# Shaping a minibinder against a heme-degrading domain protein

We start with a helical minibinder of 66 residues, lying against a heme-degrading domain-containing protein from Eubacteriales. Every structure here is computed, and every verdict on binding comes from a predicted interface, with nothing measured.

Here is the target: MTSEDYIKLNEIILKQEEMLRFPQFSNRDAWELGNYMVNKVYEKKQELAIAIRKLNGNILFQHCTEGTNLNNQNWMDRKYNTVSLMERSSLGAWAVAATTGEVVSTHGLTEKDYIFCGGGFPIRLKTGEMVAVLIVSNFPHELDHDFIVKALSDWLGIDNVPEIDLSLSY

Here is the starting binder: MSERERFLKFIEQFPDYFKKIAKKISEYKDISGEDFEGFSAEEVLEFLEENGADEKLKEFLDNKYK

Predicted structure:
């Protein structure tokens, strides 16, 4: 993949982040969205850890299927930290880093606490304010991201959200 | 879990994604430009194994789940 490929990827992800905004996002909305996503995982007979957290760290929703474990929680914490700091989806942060050759340590951070990979997504109001983070772990990281995007598109009733090429890292 | 059981579990969960990855692996190894249309996921796995490309699938899976 070239720098131009990563630039195009980031543009698609930016569009996804701009389109997938909420008119409101209460604690009840977090519970309902979380259960919706869990039901999708079970319908497809998949295994996934899912969380929704406020920017102050408060957990509004969490569910871990039987095929997930504490290592998934470690990934989710790192993705949460990345979205909170970078104010981008964690796949978006990965695409930017790939374009520039940056790594976590370039920002004065440690991979113990941060990661540039898919599966974290900002929950923004239509005003642009980020109010929470939606996090998943246990798929290949591009599929973690794609699962979120498709679930949000369906939940919000937003059509024509652009898709990424899921085989980009190979 | 055996490596083949691990592959089959991945394939069962993400059959379309697996076919895309298998196509990329085949291109990397200069094996046929097969797009695997109409193949079952198991047929695609057998194709990779017969061509010695399953080691590349192992590398992919070792580095992708996060």
């Amino acid at each position: 993949m070239t720098s131009e490929d990563y630039i195009k990827l980031n543009e698609i992800i930016l569009k996804q982040e701009e389109m997938l905004r909420f008119p409101q996002f209460s604690n009840r909305d977090a519970w309902e969205l979380g259960n919706y996503m869990v039901n999708k995982v079970y319908e497809k007979k998949q295994e996934l850890a899912i969380a929704i957290r406020k920017l102050n760290g408060n957990i509004l929703f969490q569910h871990c299927t039987e095929g997930t474990n504490l290592n998934n929680q470690n990934w989710m914490d790192r993705k949460y930290n990345t979205v909170s700091l970078m104010e981008r989806s964690s796949l978006g942060a990965w695409a930017v880093a790939a374009t520039t050759g940056e790594v976590v340590s370039t920002h004065g951070l440690t991979e113990k606490d941060y990661i540039f990979c898919g599966g974290g997504f900002p929950i923004r109001l239509k005003t642009g304010e980020m109010v929470a983070v939606l996090i998943v772990s246990n798929f290949p990281h591009e599929l973690d991201h794609d699962f979120i995007v498709k679930a949000l598109s369906d939940w919000l009733g937003i059509d024509n959200v652009p898709e990424i090429d899921l085989s980009l890292s190979y | 879990m055996s490596e083949r059981e691990r592959f089959l579990k991945f394939i069962e969960q993400f059959p379309d994604y697996f076919k895309k990855i298998a196509k990329k692996i085949s291109e990397y190894k200069d094996i046929s430009g097969e797009d695997f249309e109409g193949f079952s996921a198991e047929e695609v796995l057998e194709f990779l194994e017969e061509n010695g490309a399953d080691e590349k699938l192992k590398e992919f899976l070792d580095n992708k789940y996060k």

The binder's Phe14 and Tyr17 rest on a nonpolar patch around the target's Pro140 and Leu143, while its second and fourth helices flank the target's terminal Tyr170. Its own tail, Lys64 to Lys66, runs along the target's loop from Asn138 to His141 and reaches Trp75. As we go, Lys44, Lys45, Gln46 and every residue numbered above 66 belong to the target, and the rest belong to the binder.

## Trial 1: K64H and K66L

We begin in the tail, where Lys64 touches Pro140 and forms a salt bridge with Glu142, and Lys66 lies against Trp75 and Cys117. The status of K64H with K66L: predicted affinity is about level with the start, which we keep.

His64 retains only the Pro140 contact, while Leu66 preserves the backbone hydrogen bonds to Lys79 and Ser137. Neither positive charge appears essential.

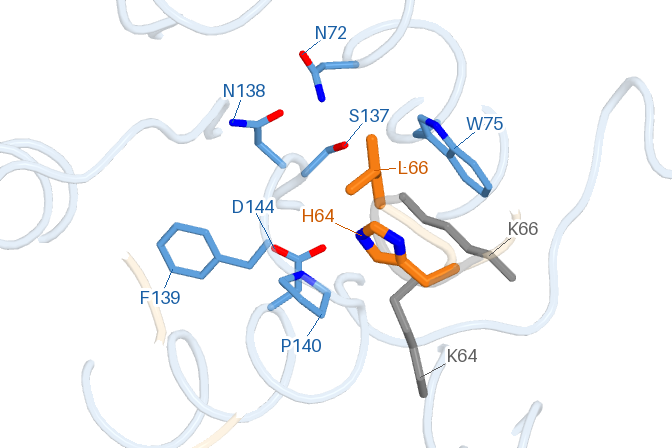
K66L and K64H near the target's Trp75 and Pro140, with old side chains gray, new ones orange and target residues blue. These views use one predicted model apiece and draw its polar contacts as dashes; only those that persist from model to model count as bonds in the text.

## Trial 2: I11V, Y17F, E59L and N63K

Of these four positions, only Tyr17 steadily touches the target, at Pro140, Leu143 and Leu166. Set against the start, this variant is a stronger predicted binder, and all four replacements carry forward.

Phe17 sits on the two leucines, the other three make no steady contact, and Ile21 and Leu57 now reach Tyr170. Shedding a hydroxyl plausibly suits this greasy patch, though the trial does not isolate that change.

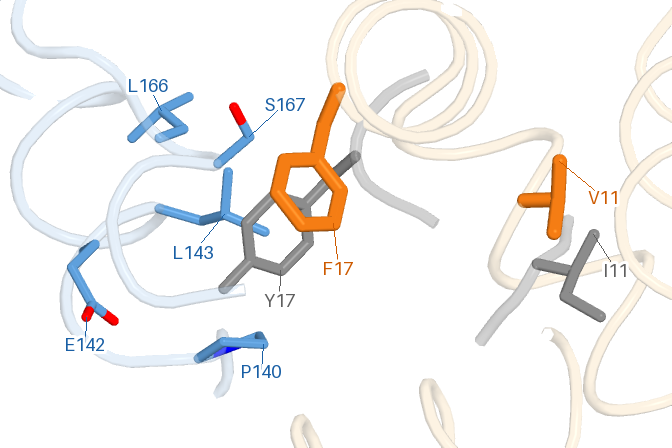
Y17F and I11V, with the target's Pro140, Leu143 and Leu166.

## Trial 3: Q13I, I21F, K56Q and Y65K

Gln13 hydrogen-bonds to Lys45 and Gln46, Ile21 meets Ser167 and Tyr170, Lys56 grazes Tyr170, and Tyr65 covers Phe139 and Pro140. This variant is one to drop, with far weaker predicted binding.

No reliable placement emerges. Isoleucine cannot supply glutamine's side-chain hydrogen bond, but any of the four could be responsible.

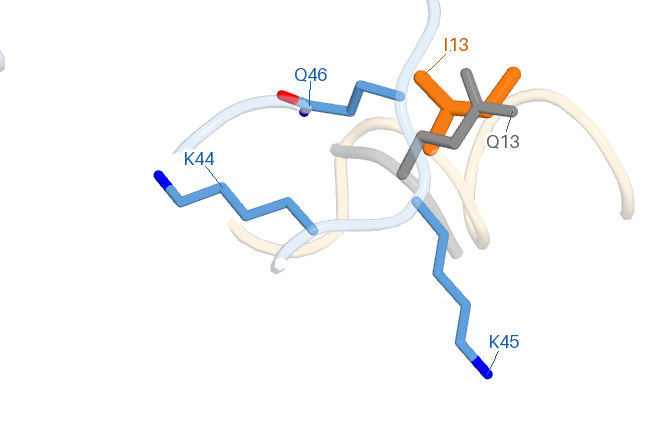
Q13I beside the target's Lys44, Lys45 and Gln46.

## Trial 4: F10V, K24E, L57V and K66R

Phe10 touches Pro140, Lys24 bonds to the backbone of Ser167 and Tyr170, Leu57 meets Tyr170, and Lys66 lies against Trp75. Predicted affinity falls far below the best design so far.

The model cannot settle on a pose. Glutamate cannot donate lysine's hydrogen bonds, and the smaller valines may loosen the packing.

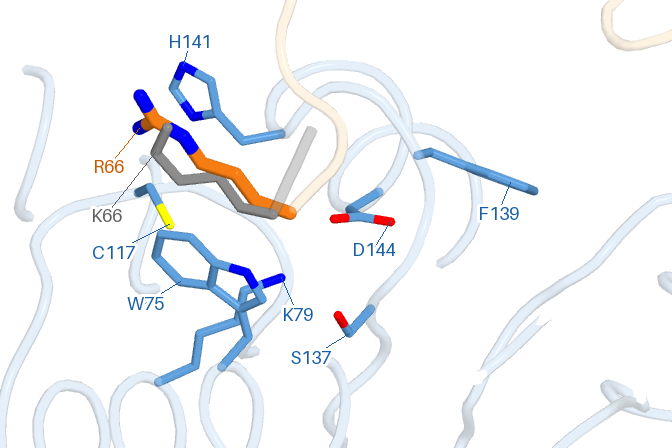
K66R among the target's Trp75, Lys79, Cys117 and His141.

## Trial 5: F10R and K20H

Here Phe10 rests on Pro140, and Lys20 pairs with Asp165. Set against the best design so far, the variant is a weaker predicted binder.

Arg10 finds no steady partner, His20 only brushes Ser167, and Gln13 loses its hydrogen bonds. Giving up a nonpolar contact and a salt bridge together may explain the decline.

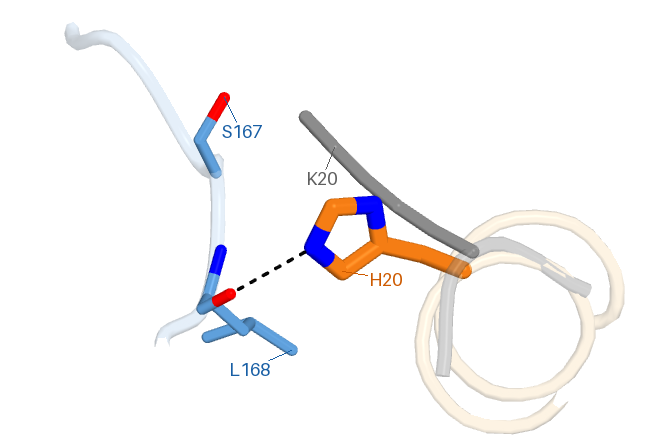
K20H near the target's Ser167 and Leu168, with the old binder laid onto the new pose.

## Trial 6: I25F and F60Y

Both Ile25 and Phe60 touch Tyr170, and Phe60 also meets Ser169. This pair goes, as it is predicted to bind less well.

Phe25 loses contact. Tyr60 gains a hydrogen bond to Glu142, but Lys64 loses its salt bridge to that residue, so the hydroxyl may merely displace another partner.

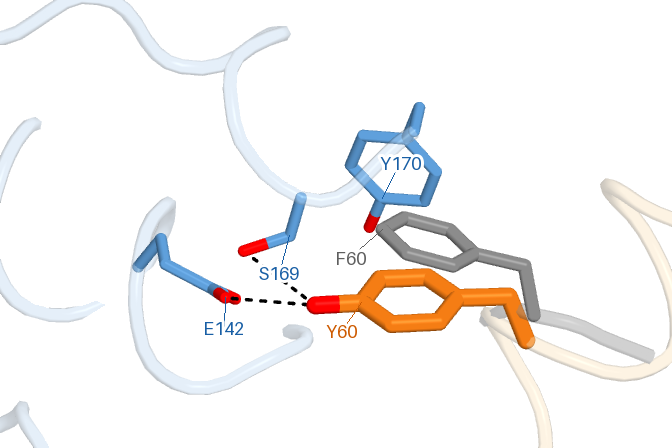
F60Y with the target's Glu142, Ser169 and Tyr170.

## Trial 7: I21W and K56L

Ile21 sits against Ser167 and Tyr170, while Lys56 is at the fringe of Tyr170. The status of this pair: computed affinity is sharply diminished.

There is no dependable pose to inspect. Tryptophan may be too bulky beside the target's tail, though K56L could also contribute.

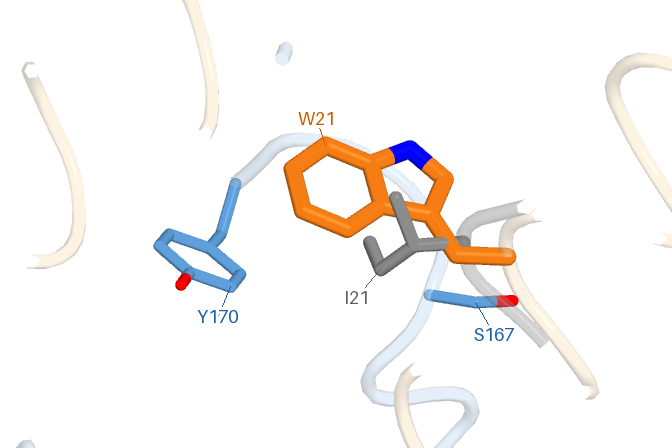
I21W beside the target's Ser167 and Tyr170.

## Trial 8: Q13E, I21V, L57V and Y65K

These replacements alter Gln13's link to Lys45, the contacts of Ile21 and Leu57 with Tyr170, and Tyr65's cover over Phe139 and Pro140. Compared with the best design so far, the variant is a much weaker predicted binder.

Its position is again uncertain. Trimming two side chains around Tyr170 might matter, but we cannot apportion blame.

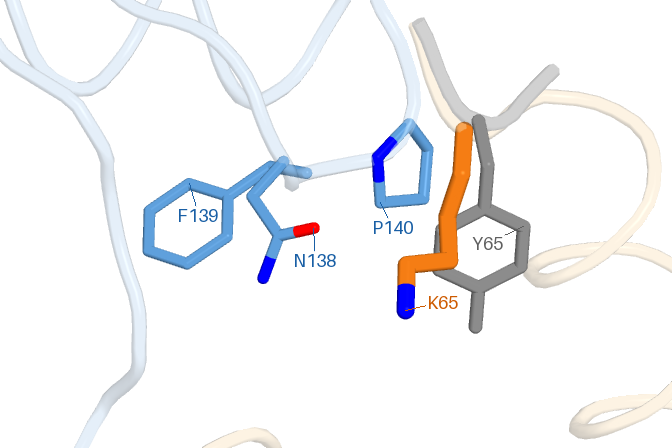
Y65K near the target's Asn138, Phe139 and Pro140.

## Trial 9: F14Y and K64N

Phe14 nestles against Gln46, Phe139 and Leu143, and Lys64 spans Pro140 to Glu142. We drop this variant, whose modelled binding is far worse.

No convincing complex forms. Since the earlier variant with His64 tolerates losing the salt bridge, suspicion leans toward a hydroxyl in Phe14's largely nonpolar seat.

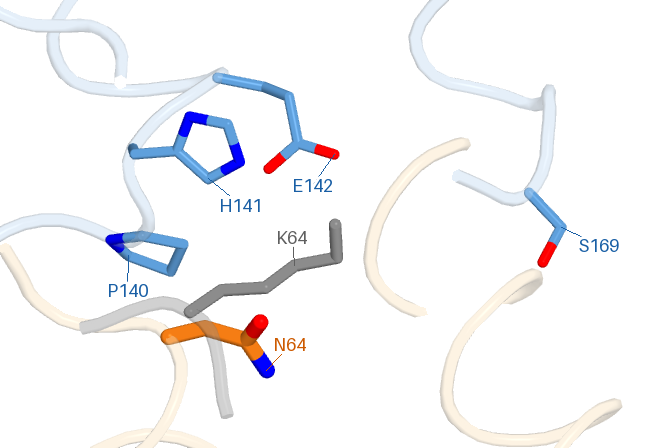
K64N with the target's Pro140, His141 and Glu142.

## Trial 10: F14D and Y65F

Both original rings touch Phe139, with Phe14 also on Leu143 and Tyr65 on Pro140. Predicted affinity drops steeply from the best design so far.

The binder finds no clear placement. Putting a charged aspartate against nonpolar residues seems a likelier cause than removing Tyr65's hydroxyl.

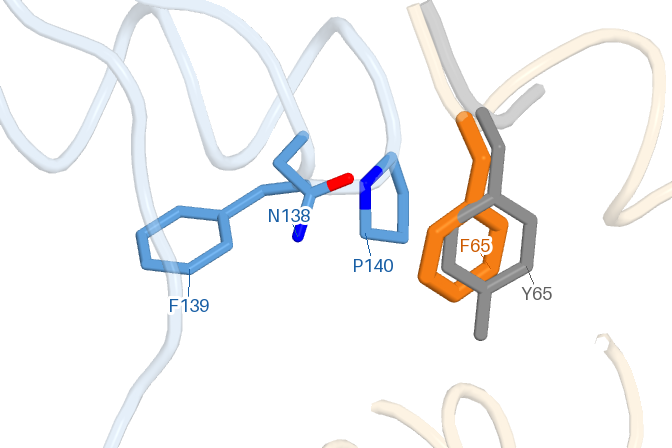
Y65F beside the target's Asn138, Phe139 and Pro140.

## Trial 11: L57Q and F60R

Leu57 and Phe60 both give Tyr170 a nonpolar surface to lean on. Set against the best design so far, this variant is expected to bind more weakly.

Gln57 loses contact, Arg60 stays on Tyr170 and bonds to Ser169's backbone, and Gln13 lets go of the target. The added hydrogen bond apparently cannot repay a more polar setting for the ring.

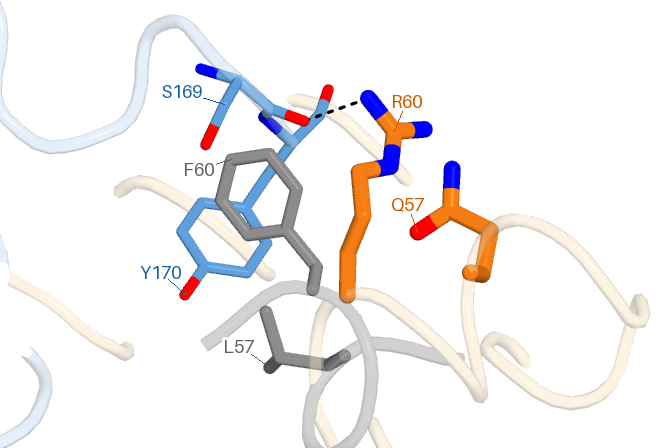
F60R and L57Q near the target's Ser169 and Tyr170, with the old binder laid onto the new pose.

## Trial 12: K64M and K66Q

Lys64 holds Pro140, His141 and Glu142, while Lys66 sits among Trp75, Cys117 and His141. This variant is a keeper, with far better predicted binding, and both replacements carry forward.

Met64 touches only Pro140. Gln66 keeps the backbone bonds to Lys79 and Ser137 and adds a hydrogen bond to His141's backbone, while Lys56 now bonds to Tyr170's backbone. A neutral amide may suit this recess, and methionine the proline ring, but their shares are unresolved.

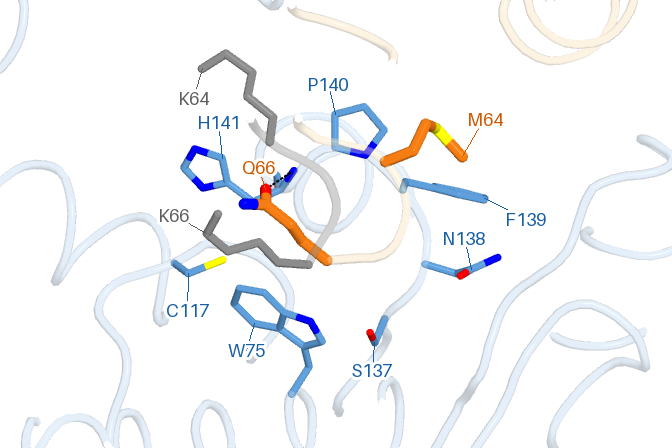
K66Q and K64M with the target's Trp75, Cys117, Pro140 and His141.

## Trial 13: S40T and Y65G

Ser40 has no steady target contact, and Tyr65 now engages Trp75 and Asn138 only through its backbone. The status of this pair: predicted affinity improves, and we carry both forward.

Thr40 also makes no steady contact. Gly65 keeps those backbone bonds and adds one to Asn72. With the ring no longer packing, glycine's flexibility probably helps the tail settle, though S40T could act indirectly.

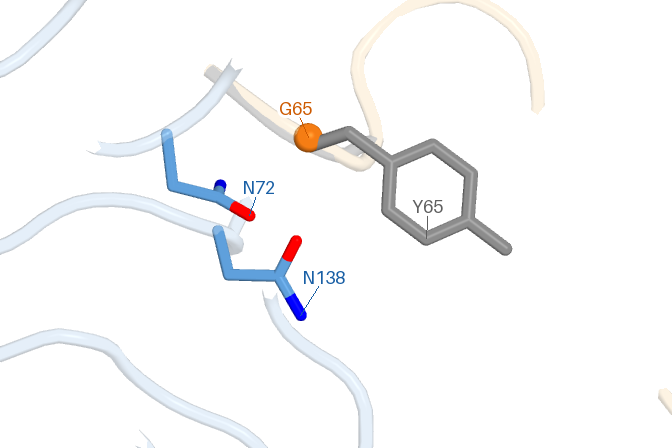
Y65G between the target's Asn72 and Asn138.

## Trial 14: Q13T and K56I

Gln13 and Lys56 hydrogen-bond to the target's backbone, at Lys45 and Tyr170 respectively. Beside the best design so far, this variant is a weaker predicted binder.

Both new residues still touch the target, but those two bonds vanish. Threonine is probably too short, and isoleucine has no side-chain donor.

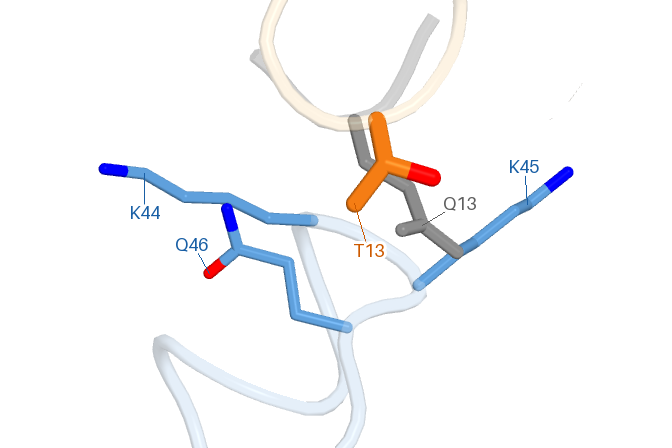
Q13T beside the target's Lys44, Lys45 and Gln46.

## Trial 15: F14W and F60Y

Phe14 contacts Phe139 and Leu143, and Phe60 now bridges Pro140, Leu143 and Tyr170. This pair is discarded, with much poorer computed binding.

No trustworthy pose remains. Both replacements add bulk and a polar group around Leu143, which may leave little room for either.

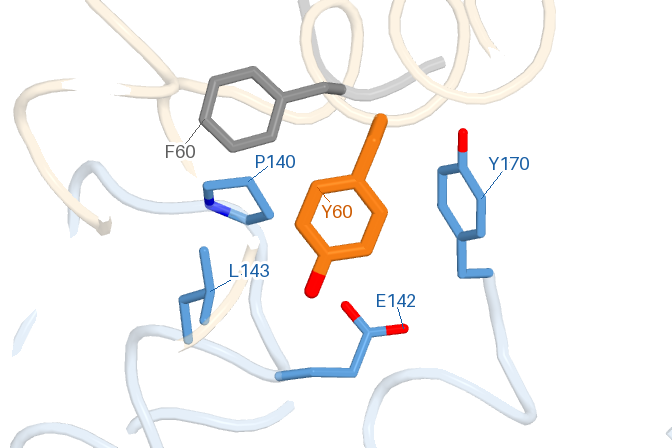
F60Y among the target's Pro140, Glu142, Leu143 and Tyr170.

## Trial 16: Q13N, K63R, M64L and Q66M

Gln13 bonds to Lys45, Lys63 now pairs with Glu142, Met64 touches Pro140, and Gln66 bonds to His141. Predicted affinity ends up far below the best design so far.

Asn13 only skims Gln46, Arg63 loses the salt bridge, and Leu64 stays on Pro140. Met66 meets Trp75, Ile115 and Cys117 but loses the His141 bond. The extra packing seemingly cannot offset several lost polar links.

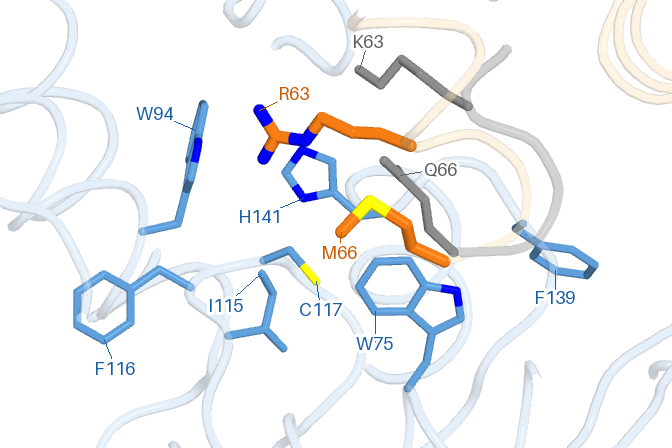
Q66M and K63R near the target's Trp75, Ile115, Cys117 and His141.

## Trial 17: K20L and Q66K

Lys20 now only brushes Asp165 and Ser167, while Gln66 touches Trp75 and bonds to His141. Set against the best design so far, this variant is a roughly equivalent predicted binder and is not adopted.

Lys66 gives up the His141 bond, but Leu20 settles on Leu166 and Ser167, and Lys24 pairs with Asp165. Gains and losses may cancel.

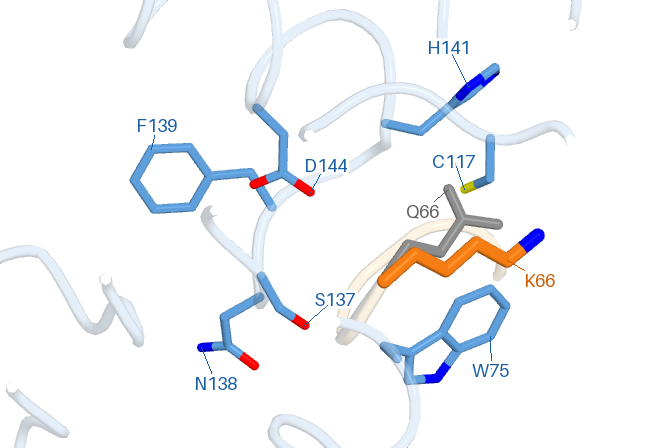
Q66K with the target's Trp75, Cys117, Ser137 and His141.

## Trial 18: F17V and K56V

Phe17 spans Leu143, Leu166 and Tyr170, and Lys56 bonds to Tyr170's backbone. This one goes, with far worse predicted binding.

Val17 reaches only the leucines, Val56 touches Tyr170 without the bond, and Ile21 loses that ring too. The shorter side chains likely leave the target's tail poorly held.

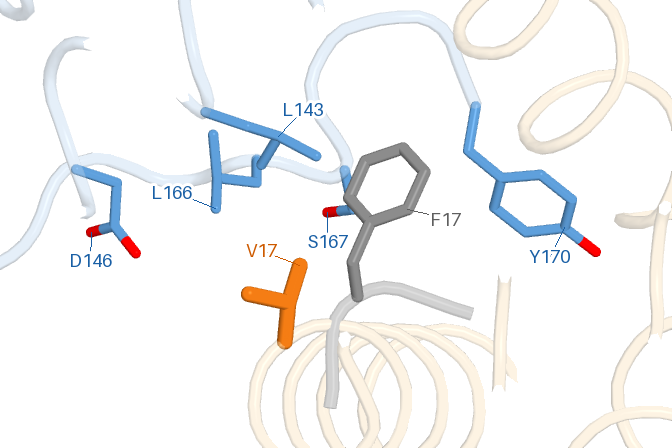
F17V near the target's Leu143, Leu166 and Tyr170.

## Trial 19: F17Y and Q66K

Phe17 lies on the two leucines and Tyr170, and Gln66 bonds to His141. The status of this pair: predicted affinity is greatly reduced.

Tyr17 keeps the same neighbors, so its contacts do not explain the fall. Lys66 loses the His141 bond, Gln13 releases Lys45, and Leu59 leaves Tyr170. Q66K is tolerated alongside K20L, which casts suspicion on the hydroxyl, unless Leu20 masks a cost there.

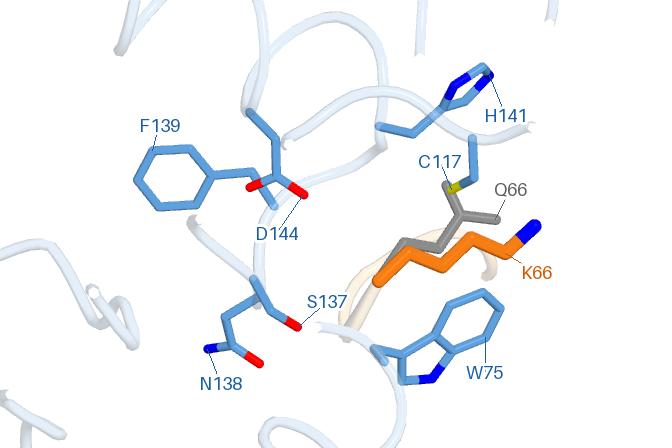
Q66K among the target's Trp75, Cys117, Phe139 and His141.

## What this target wants

The best design overall comes from trial 13 and carries I11V, Y17F, S40T, E59L, N63K, K64M, Y65G and K66Q. Its modelled interface is confident, and it is predicted to bind far better than the start.

Here is its sequence: MSERERFLKFVEQFPDFFKKIAKKISEYKDISGEDFEGFTAEEVLEFLEENGADEKLKLFLDKMGQ

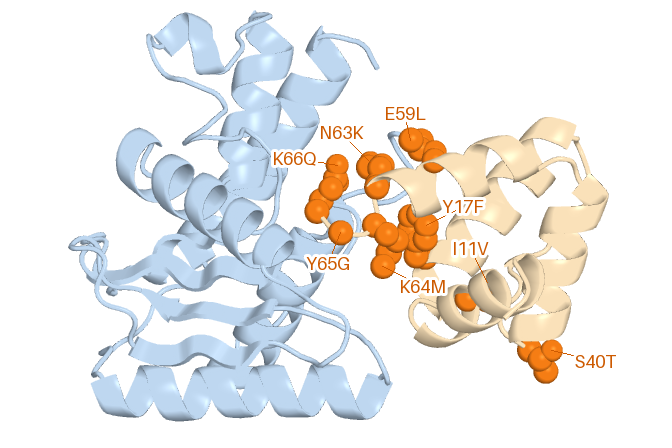
The final complex, with the target pale blue, the binder pale orange and side chains that differ from the start as orange spheres.

Because the replacements come in groups, these position-by-position lessons are inferences. The predictions favor phenylalanines at binder positions 14, 17 and 60 around the target's Leu143, with Ile21 and Leu59 helping to enclose Tyr170. At the edges, they favor long polar side chains: Gln13, Lys24 and Lys56 for the target's backbone, and Lys63 for Glu142.

In the binder's tail, they favor methionine at 64 against Pro140, a flexible glycine at 65, and glutamine at 66 reaching His141, while the backbone bonds to Asn72, Trp75, Lys79, Ser137 and Asn138.

They argue against adding hydroxyls, charges or bulk to the three central phenylalanines, resizing Ile21, and shortening the side chains that reach the target's backbone.